The target is a nitroreductase domain-containing protein from Chloroflexota, possibly a single domain of it: MELDEAIKGRRSIRKYKKGAVIPREDLEAMIEAATWAPSSTNVQPWRFILVTQRELIAQMAQAVFDRFQELSKRAYEAGEKRVAAFCRFMRSYGGFFGEASAVIVACTERYDISRFGLDEYALMAKVKELGGPSLEASLIRTVEKSVVMAVQNLLLKAHELGYGACVMDSPLVIEDELRQMLDISEEQQLVMVIPLGVPAQKPQPPERIPVSEVRRYV

The starting design is a 69-residue minibinder: GLSPKQFERAQRNLVALYKQAVKDYKESDDEEDKENPLVFGSPPMLASQKEYLIEYFGVDEDELDEIAA

Structure prediction before any mutation:
Amino acid sequence: MELDEAIKGRRSIRKYKKGAVIPREDLEAMIEAATWAPSSTNVQPWRFILVTQRELIAQMAQAVFDRFQELSKRAYEAGEKRVAAFCRFMRSYGGFFGEASAVIVACTERYDISRFGLDEYALMAKVKELGGPSLEASLIRTVEKSVVMAVQNLLLKAHELGYGACVMDSPLVIEDELRQMLDISEEQQLVMVIPLGVPAQKPQPPERIPVSEVRRYV
Amino acid sequence: GLSPKQFERAQRNLVALYKQAVKDYKESDDEEDKENPLVFGSPPMLASQKEYLIEYFGVDEDELDEIAA
Repeated sequence: MELDEAIKGRRSIRKYKKGAVIPREDLEAMIEAATWAPSSTNVQPWRFILVTQRELIAQMAQAVFDRFQELSKRAYEAGEKRVAAFCRFMRSYGGFFGEASAVIVACTERYDISRFGLDEYALMAKVKELGGPSLEASLIRTVEKSVVMAVQNLLLKAHELGYGACVMDSPLVIEDELRQMLDISEEQQLVMVIPLGVPAQKPQPPERIPVSEVRRYV
Repeated sequence: GLSPKQFERAQRNLVALYKQAVKDYKESDDEEDKENPLVFGSPPMLASQKEYLIEYFGVDEDELDEIAA
């Protein structure tokens, strides 16, 4: 598959063939593609959790459903009817990963600046003392950007291999439960959830904002 | 809040998502999927999408029913 074809042909796939199994070899190829992404100071902070047990995937999806149900009830009781409607919608839409053959949870390690001879805590404390901004948010953004680039490679490789994938943020509504279910340490940040399967839908090409509207020369 | 332009774009995107889900429903052969709210294109999923479009965006129900026809 040519590069332009992969970039323009990749779609967010939200429906998957029931009972399909993704071979370990193909999952490994997707992760390998992800690891060729660039990263700040080549720190390679991405950590991927591959969930292939259907019972665990179903538990994760049920937890998302229950959380949005709870939030919908709270929103309704608070008089926030539009928010309640959004949460009712998200019970289903936020959990469609539950029907995937596999789910990848993409996490990031903290940015390890010790390879420059710096202590992260000392640096953050000193910059704050000097009236600078909080560096913690900046360091988190740095490693999250690296993971996002790795995930895009993963999505392109999945597409090349004939699989469908989608990036989901909504499952992070149950971040604390995900950490417990998947034994994710407090030092890692969850970035996104990626369902994978054999496509059972063929979405039309999405609308693209013209290039002239999203760039300017200086 | 959302600007009028942002609101219209979100509405168009969610209507397009509903159209895709309707297509998936019409192409589905799996009876078990008809009751599963997590399956894209299932009647429970379609109902939740329709409700959100009506309640939040004020989309005309007749318009959505025509899409589903």

The site combines a helical face of the target, bearing Ala85, Phe86, Phe89 and Tyr93, with loops that supply Arg14, Lys15, Lys18 and the stretch from Gln201 to Glu207. The binder's first helix reaches those loops, and its acidic residues in and just before the second helix pair with target Lys18. The binder's next loop crosses target Ser92, Gly95 and Glu99, and its third helix lies along the helical face.

All structures and binding effects described here are computed, and none is measured. Each variant is compared with the baseline, initially the starting design, which changes only when edits are carried forward.

## Variant 1: Leu17Met and Phe40His

With Leu17Met and Phe40His, predicted binding is reduced. Binder Leu17, in the first helix, and Phe40, in the loop before the third, both rest against target Arg14 and Tyr93. Met17 keeps only Tyr93, while His40 keeps both and adds Phe96. A smaller, more polar ring may suit this aromatic patch less well, but the two edits cannot be separated.

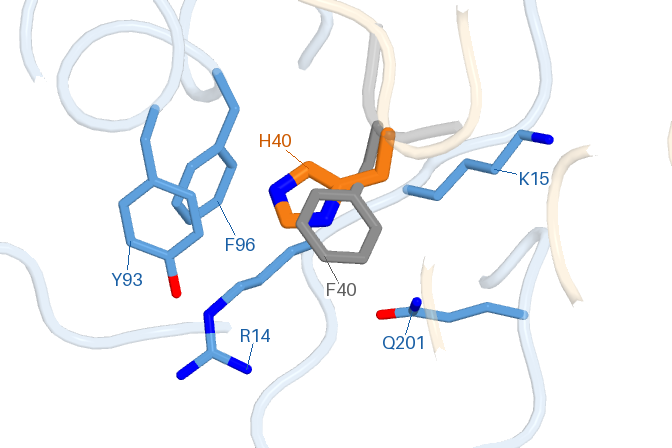
Phe40His near target Arg14, Tyr93 and Phe96, with the old side chain gray, the new one orange and target residues blue. Dashes in these pictures mark polar contacts in a single prediction; some don't hold up in repeat predictions, and the text doesn't count them.

## Variant 2: Pro37Tyr and Ser48Asn

Pro37Tyr and Ser48Asn together are predicted to destabilize the complex. In the binder's loop, Tyr37 retains a backbone hydrogen bond to target Ser92 and reaches Phe65. In the third helix, Ser48 only grazed the target, whereas Asn48 hydrogen-bonds to Arg91, Ser92 and the Arg88 backbone. Losing proline's rigidity, or contacts made by binder Met45 and Tyr52, may outweigh these gains.

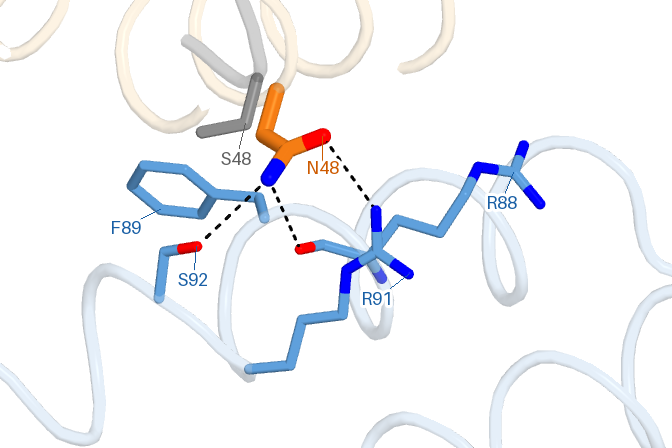
Ser48Asn with target Arg88, Phe89, Arg91 and Ser92.

## Variant 3: Asp24Trp

Asp24Trp reduces predicted binding. Binder Asp24, in the first helix, touches target Lys15 and hydrogen-bonds to Gln201. Tryptophan keeps the Lys15 contact but loses the bond, and binder Lys23 loses its bond to the target Lys202 backbone. This polar edge appears better served by a small acidic group than by a bulky ring.

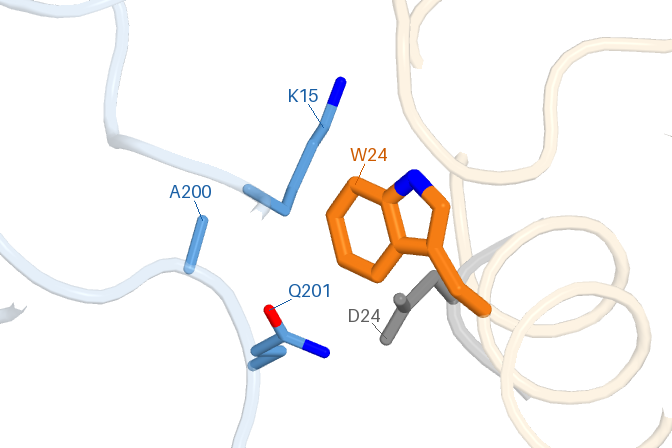
Asp24Trp with target Lys15, Ala200 and Gln201.

## Variant 4: Asp30Arg and Phe40Arg

Combining Asp30Arg with Phe40Arg sharply reduces predicted binding, and the binder can no longer be placed reliably. Binder Asp30, a loop residue, had formed a salt bridge with target Lys18, while Phe40 lay against Arg14 and Tyr93. Both edits bring positive charge toward basic target residues, so repulsion is plausible, though neither edit is isolated.

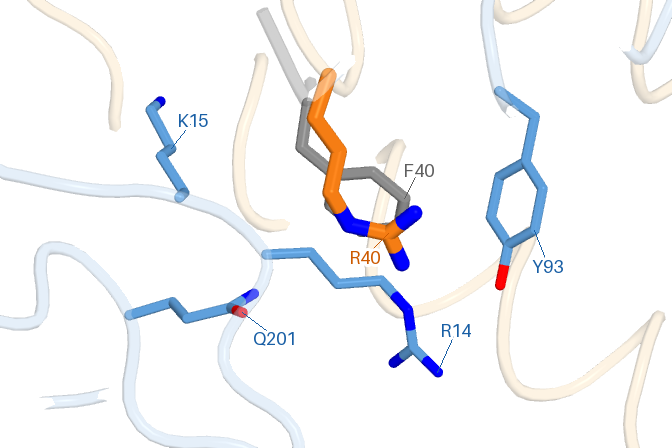
Phe40Arg with target Arg14, Lys15, Tyr93 and Gln201.

## Variant 5: Phe40Tyr

Phe40Tyr alone is predicted to destabilize the complex. The ring still meets target Arg14 and Tyr93 and now also touches Lys15. However, binder Leu17 loses Arg14, Asp24 loses Lys15, and Lys23 loses its hydrogen bond. The added hydroxyl may be awkward to accommodate where the binder's loop and first helix converge.

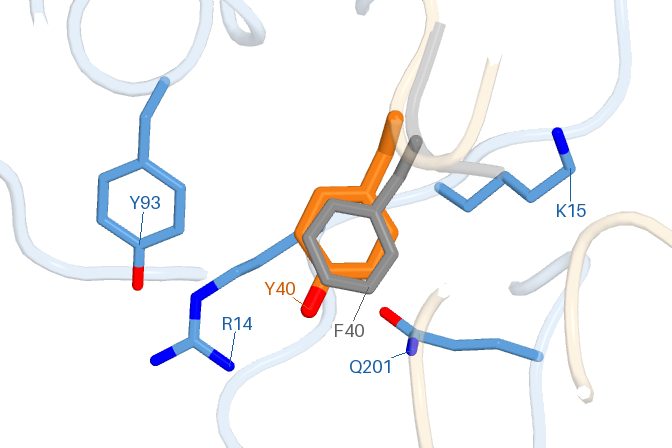
Phe40Tyr with target Arg14, Lys15, Tyr93 and Gln201.

## Variant 6: Leu17His and Phe40Trp

Leu17His with Phe40Trp leaves predicted binding essentially unchanged, and the baseline stands. Binder His17 replaces leucine's nonpolar contacts with a hydrogen bond to target Tyr93, while Trp40 spreads across Arg14, Lys15, Tyr93 and Phe96. A large, mostly nonpolar ring seems tolerable here, although one edit could be compensating for the other.

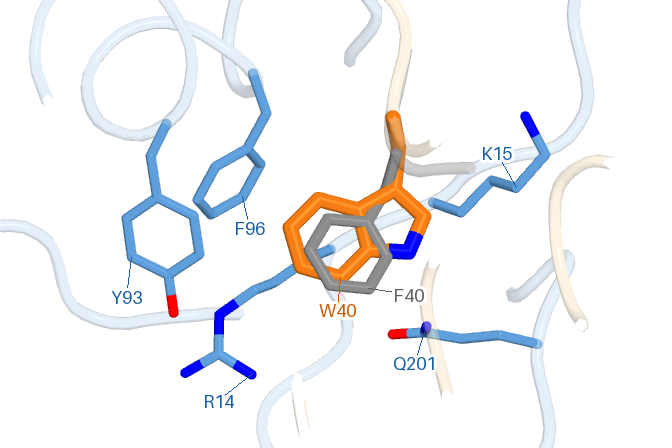
Phe40Trp with target Arg14, Lys15, Tyr93 and Phe96.

## Variant 7: Gln49Leu

With Gln49Leu, predicted binding is improved, and the edit is carried forward. This third-helix position contacts target Phe89 before and after, but leucine offers the ring a hydrocarbon surface in place of an amide, which probably suits it better. Along the same binder helix, Ser48, Glu51 and Glu55 gain contacts with target Phe89, Ala85 and Arg82, respectively, although Leu17 loses Arg14 and Met45 loses Tyr93.

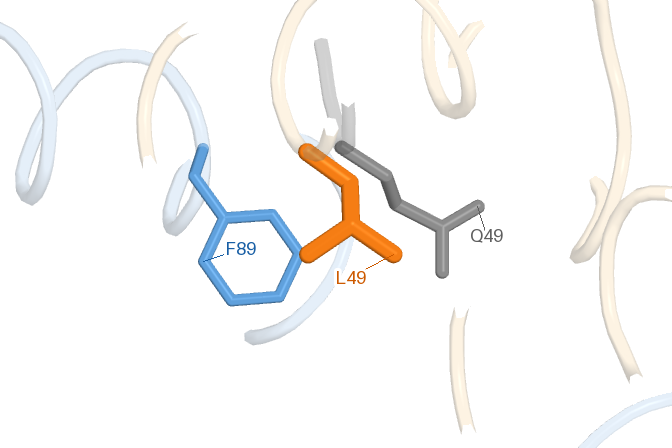
Gln49Leu beside target Phe89.

## Variant 8: Gln20Met and Phe40Lys

Gln20Met and Phe40Lys are predicted to destabilize the complex severely, leaving no dependable bound arrangement. Binder Gln20, in the first helix, had rested against target Pro203. Lys40 removes the ring beside target Tyr93 and brings a positive charge toward Arg14. The parallel with Phe40Arg casts suspicion on the lysine, but the methionine may contribute.

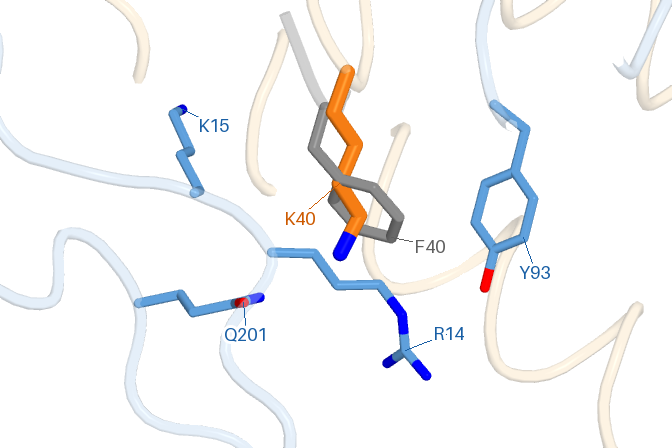
Phe40Lys with target Arg14, Lys15, Tyr93 and Gln201.

## Variant 9: Gly1Glu and Leu14Asn

Gly1Glu and Leu14Asn improve predicted binding, and both join the baseline. Neither the binder's N-terminal residue nor its position 14, in the first helix, touches the target consistently before or after. The contacts therefore do not explain the gain, and neither edit can be credited individually.

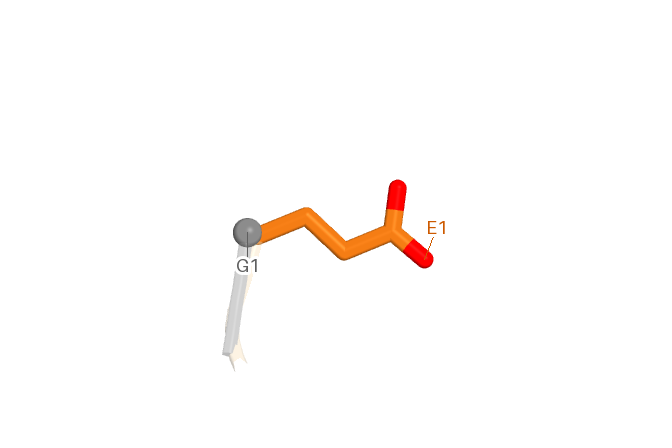
Gly1Glu, with no target residue near enough to be drawn.

## Variant 10: Val39Thr and Glu55Asp

For Val39Thr with Glu55Asp, predicted binding is reduced. In the binder's loop, Val39 lay against target Glu99, which threonine only brushes. In the third helix, Glu55 touched target Ala85 and made a backbone hydrogen bond to Arg82, whereas the shorter aspartate scarcely reaches either. Both edits are conservative, yet each loosens a contact, and either could account for the loss.

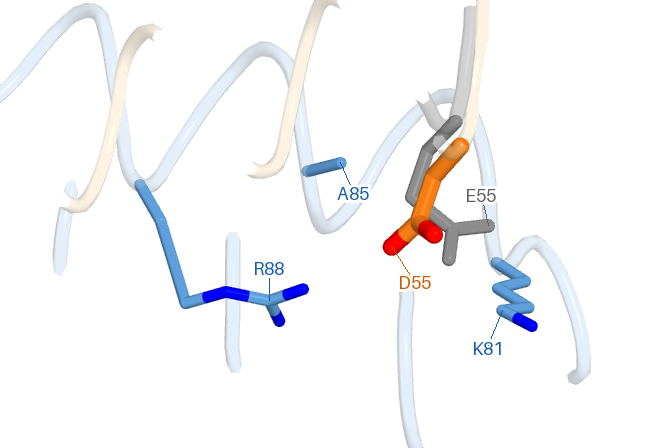
Glu55Asp with target Lys81, Ala85 and Arg88.

## Variant 11: Pro43Glu and Leu49Phe

Pro43Glu and Leu49Phe are predicted to stabilize the complex, and both are carried forward. Binder position 43, early in the third helix, has no lasting target contact as either residue. Phe49 keeps leucine's contact with target Phe89, and binder Leu17 regains Arg14. Pairing two aromatic rings would extend the trend from glutamine to leucine, although Glu43 may also help indirectly.

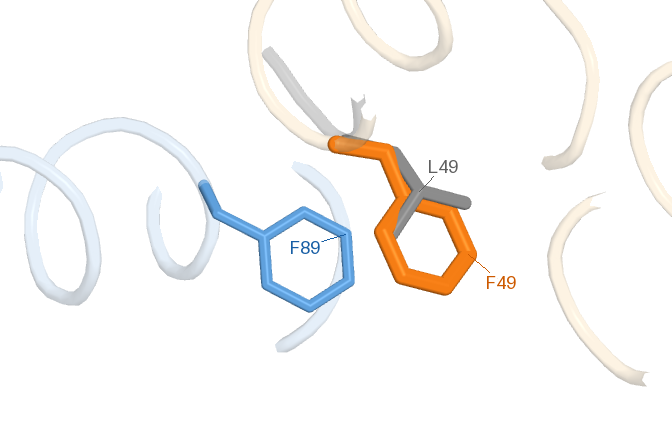
Leu49Phe beside target Phe89.

## Variant 12: Ser48Asp

After Ser48Asp, predicted binding is about the same, and the edit is not adopted. Binder Ser48 touched target Phe89; aspartate keeps that contact and adds salt bridges to Arg88 and Arg91. The cost of stripping water from these charges may cancel their attraction. As with Asn48, additional polar contacts here come with no predicted benefit.

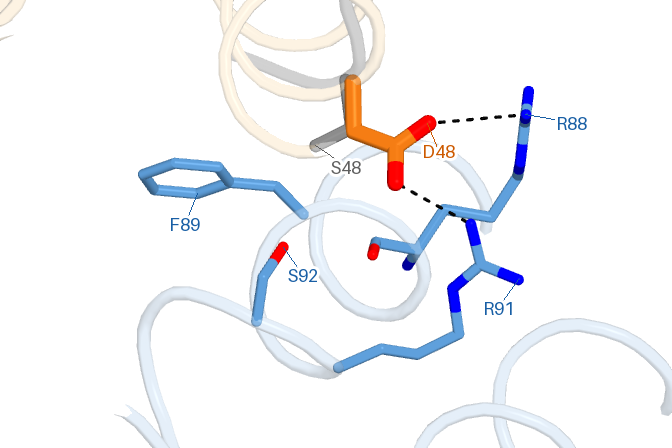
Ser48Asp with target Arg88, Phe89 and Arg91.

## Variant 13: Phe40Tyr and Tyr52Phe

Phe40Tyr paired with Tyr52Phe lowers predicted binding. Binder Tyr40 adds contacts with target Lys15 and Phe96, but Leu17 loses Arg14 and Tyr93, and Gln20 loses Pro203. In the third helix, Phe52 keeps target Phe86 and Phe89 but gives up Ala85. Since Phe40Tyr was already unfavorable alone, the effect of removing the Tyr52 hydroxyl remains uncertain.

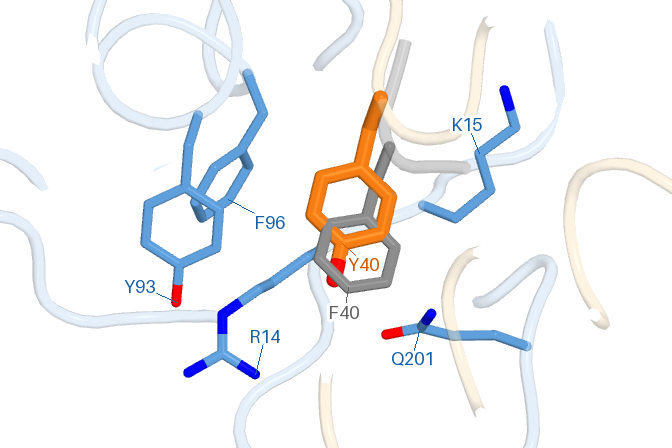
Phe40Tyr with target Arg14, Lys15, Tyr93 and Phe96.

## Variant 14: Val39His

Val39His is predicted to destabilize the complex. Histidine keeps valine's contact with target Glu99 and adds a hydrogen bond, but binder Asn36 loses its own bond to that glutamate. Binder Glu32 also loses its salt bridge to target Lys18. Taken with the Thr39 variant, this suggests that a polar side chain serves this loop position less well than valine.

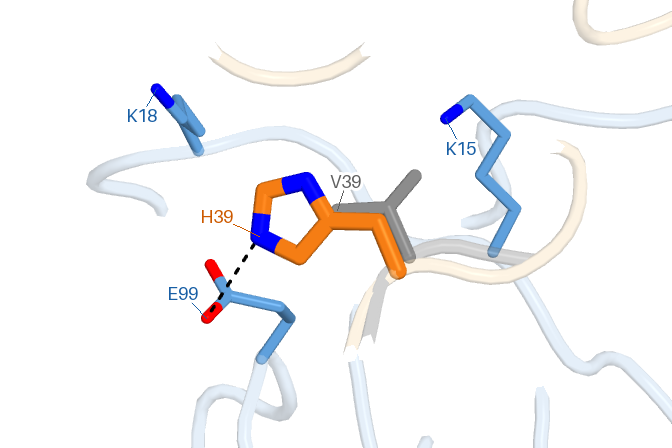
Val39His with target Lys15, Lys18 and Glu99.

## Variant 15: Arg9Thr and Leu38Tyr

Arg9Thr and Leu38Tyr have no appreciable net effect on predicted binding, so the baseline is kept. In the binder's first helix, Thr9 loses arginine's contact with target Ile209. In the loop, Tyr38 retains target Ala61 and Gly95, adds Phe65 and hydrogen-bonds to the Ala61 backbone, while neighboring Pro37 loses Phe65 and its bond to Ser92. These gains and losses may balance.

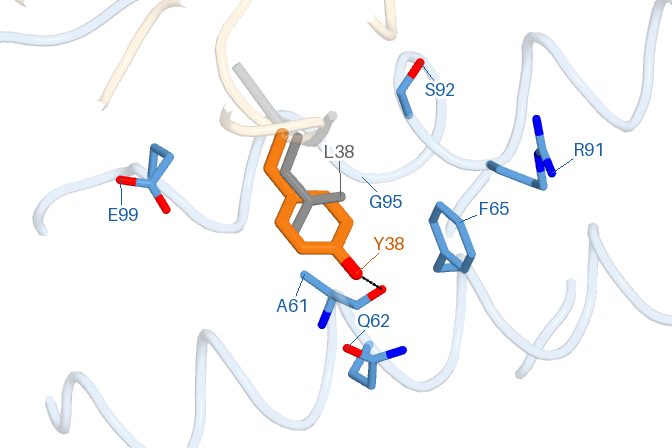
Leu38Tyr with target Ala61, Phe65, Ser92 and Gly95.

## Variant 16: Phe40Asp

With Phe40Asp, predicted binding is greatly reduced. Aspartate hydrogen-bonds to target Lys15, Ser92, Tyr93 and Glu99, largely through backbone atoms, but lacks phenylalanine's contact with Arg14. Binder Leu17 and Gln20 also lose their target contacts. Because variants with either charge here fare badly, the likely requirement is nonpolar bulk, which new hydrogen bonds do not replace.

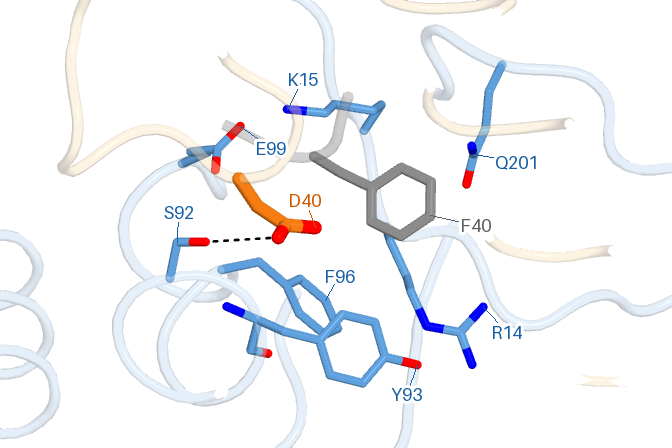
Phe40Asp with target Arg14, Lys15, Ser92, Tyr93 and Glu99.

## Variant 17: Met45Gln

Met45Gln reduces predicted binding. Binder Met45, in the third helix, lies against target Phe89 and Ser92. Glutamine hydrogen-bonds to Ser92 but leaves Phe89, and binder Gln20, Asp24 and Glu32 each lose a contact. As at position 49, an amide appears to be a poorer partner for Phe89 than a hydrophobic side chain.

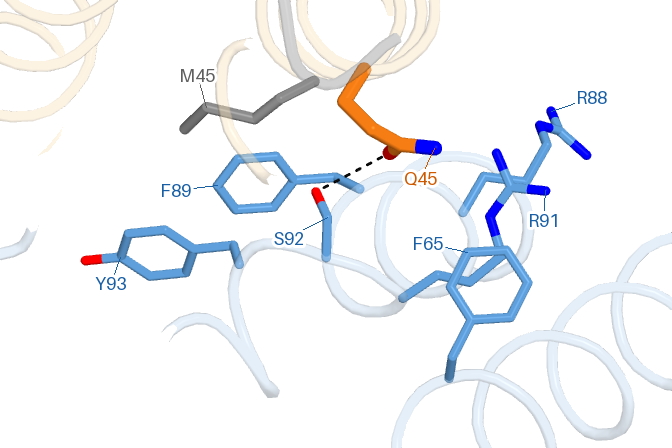
Met45Gln with target Phe89, Ser92 and Tyr93.

## The final design and the target's preferences

The best design overall is variant 11, which differs from the start by Gly1Glu, Leu14Asn, Pro43Glu and Gln49Phe. Its predicted binding is greatly improved over the starting design, and its interface is modelled with confidence.

Its sequence is: ELSPKQFERAQRNNVALYKQAVKDYKESDDEEDKENPLVFGSEPMLASFKEYLIEYFGVDEDELDEIAA

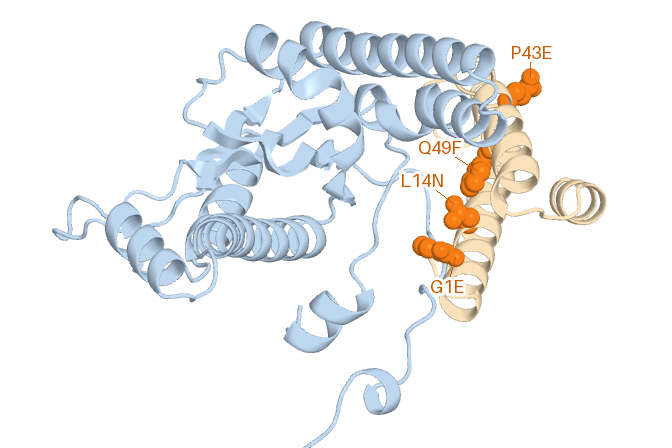
The final complex, with the target pale blue, the binder pale orange and side chains that differ from the start as orange spheres.

The predictions favor a binder that covers two aromatic patches on the target. Around target Phe89, they favor leucine or phenylalanine at binder position 49 and methionine at 45, with Tyr52 alongside. At target Tyr93 and Arg14, they favor phenylalanine at binder position 40, accompanied by Leu17; tryptophan is tolerated there in combination with His17.

At the margins, the favored design keeps binder Val39 against target Glu99, Asp24 near Lys15 and Gln201, and Glu55 against Ala85, while Asp30, Glu32 and Asp33 pair with target Lys18. Binder Glu1, Asn14 and Glu43 accompany predicted gains, but their individual roles are unresolved.

The predictions argue most strongly against a charged residue at binder position 40. They also disfavor tyrosine there, glutamine at 45 or 49, histidine at 39 and tryptophan at 24. Extra hydrogen bonds or salt bridges do not by themselves improve predicted binding at this site, especially when they come at the expense of nonpolar contact.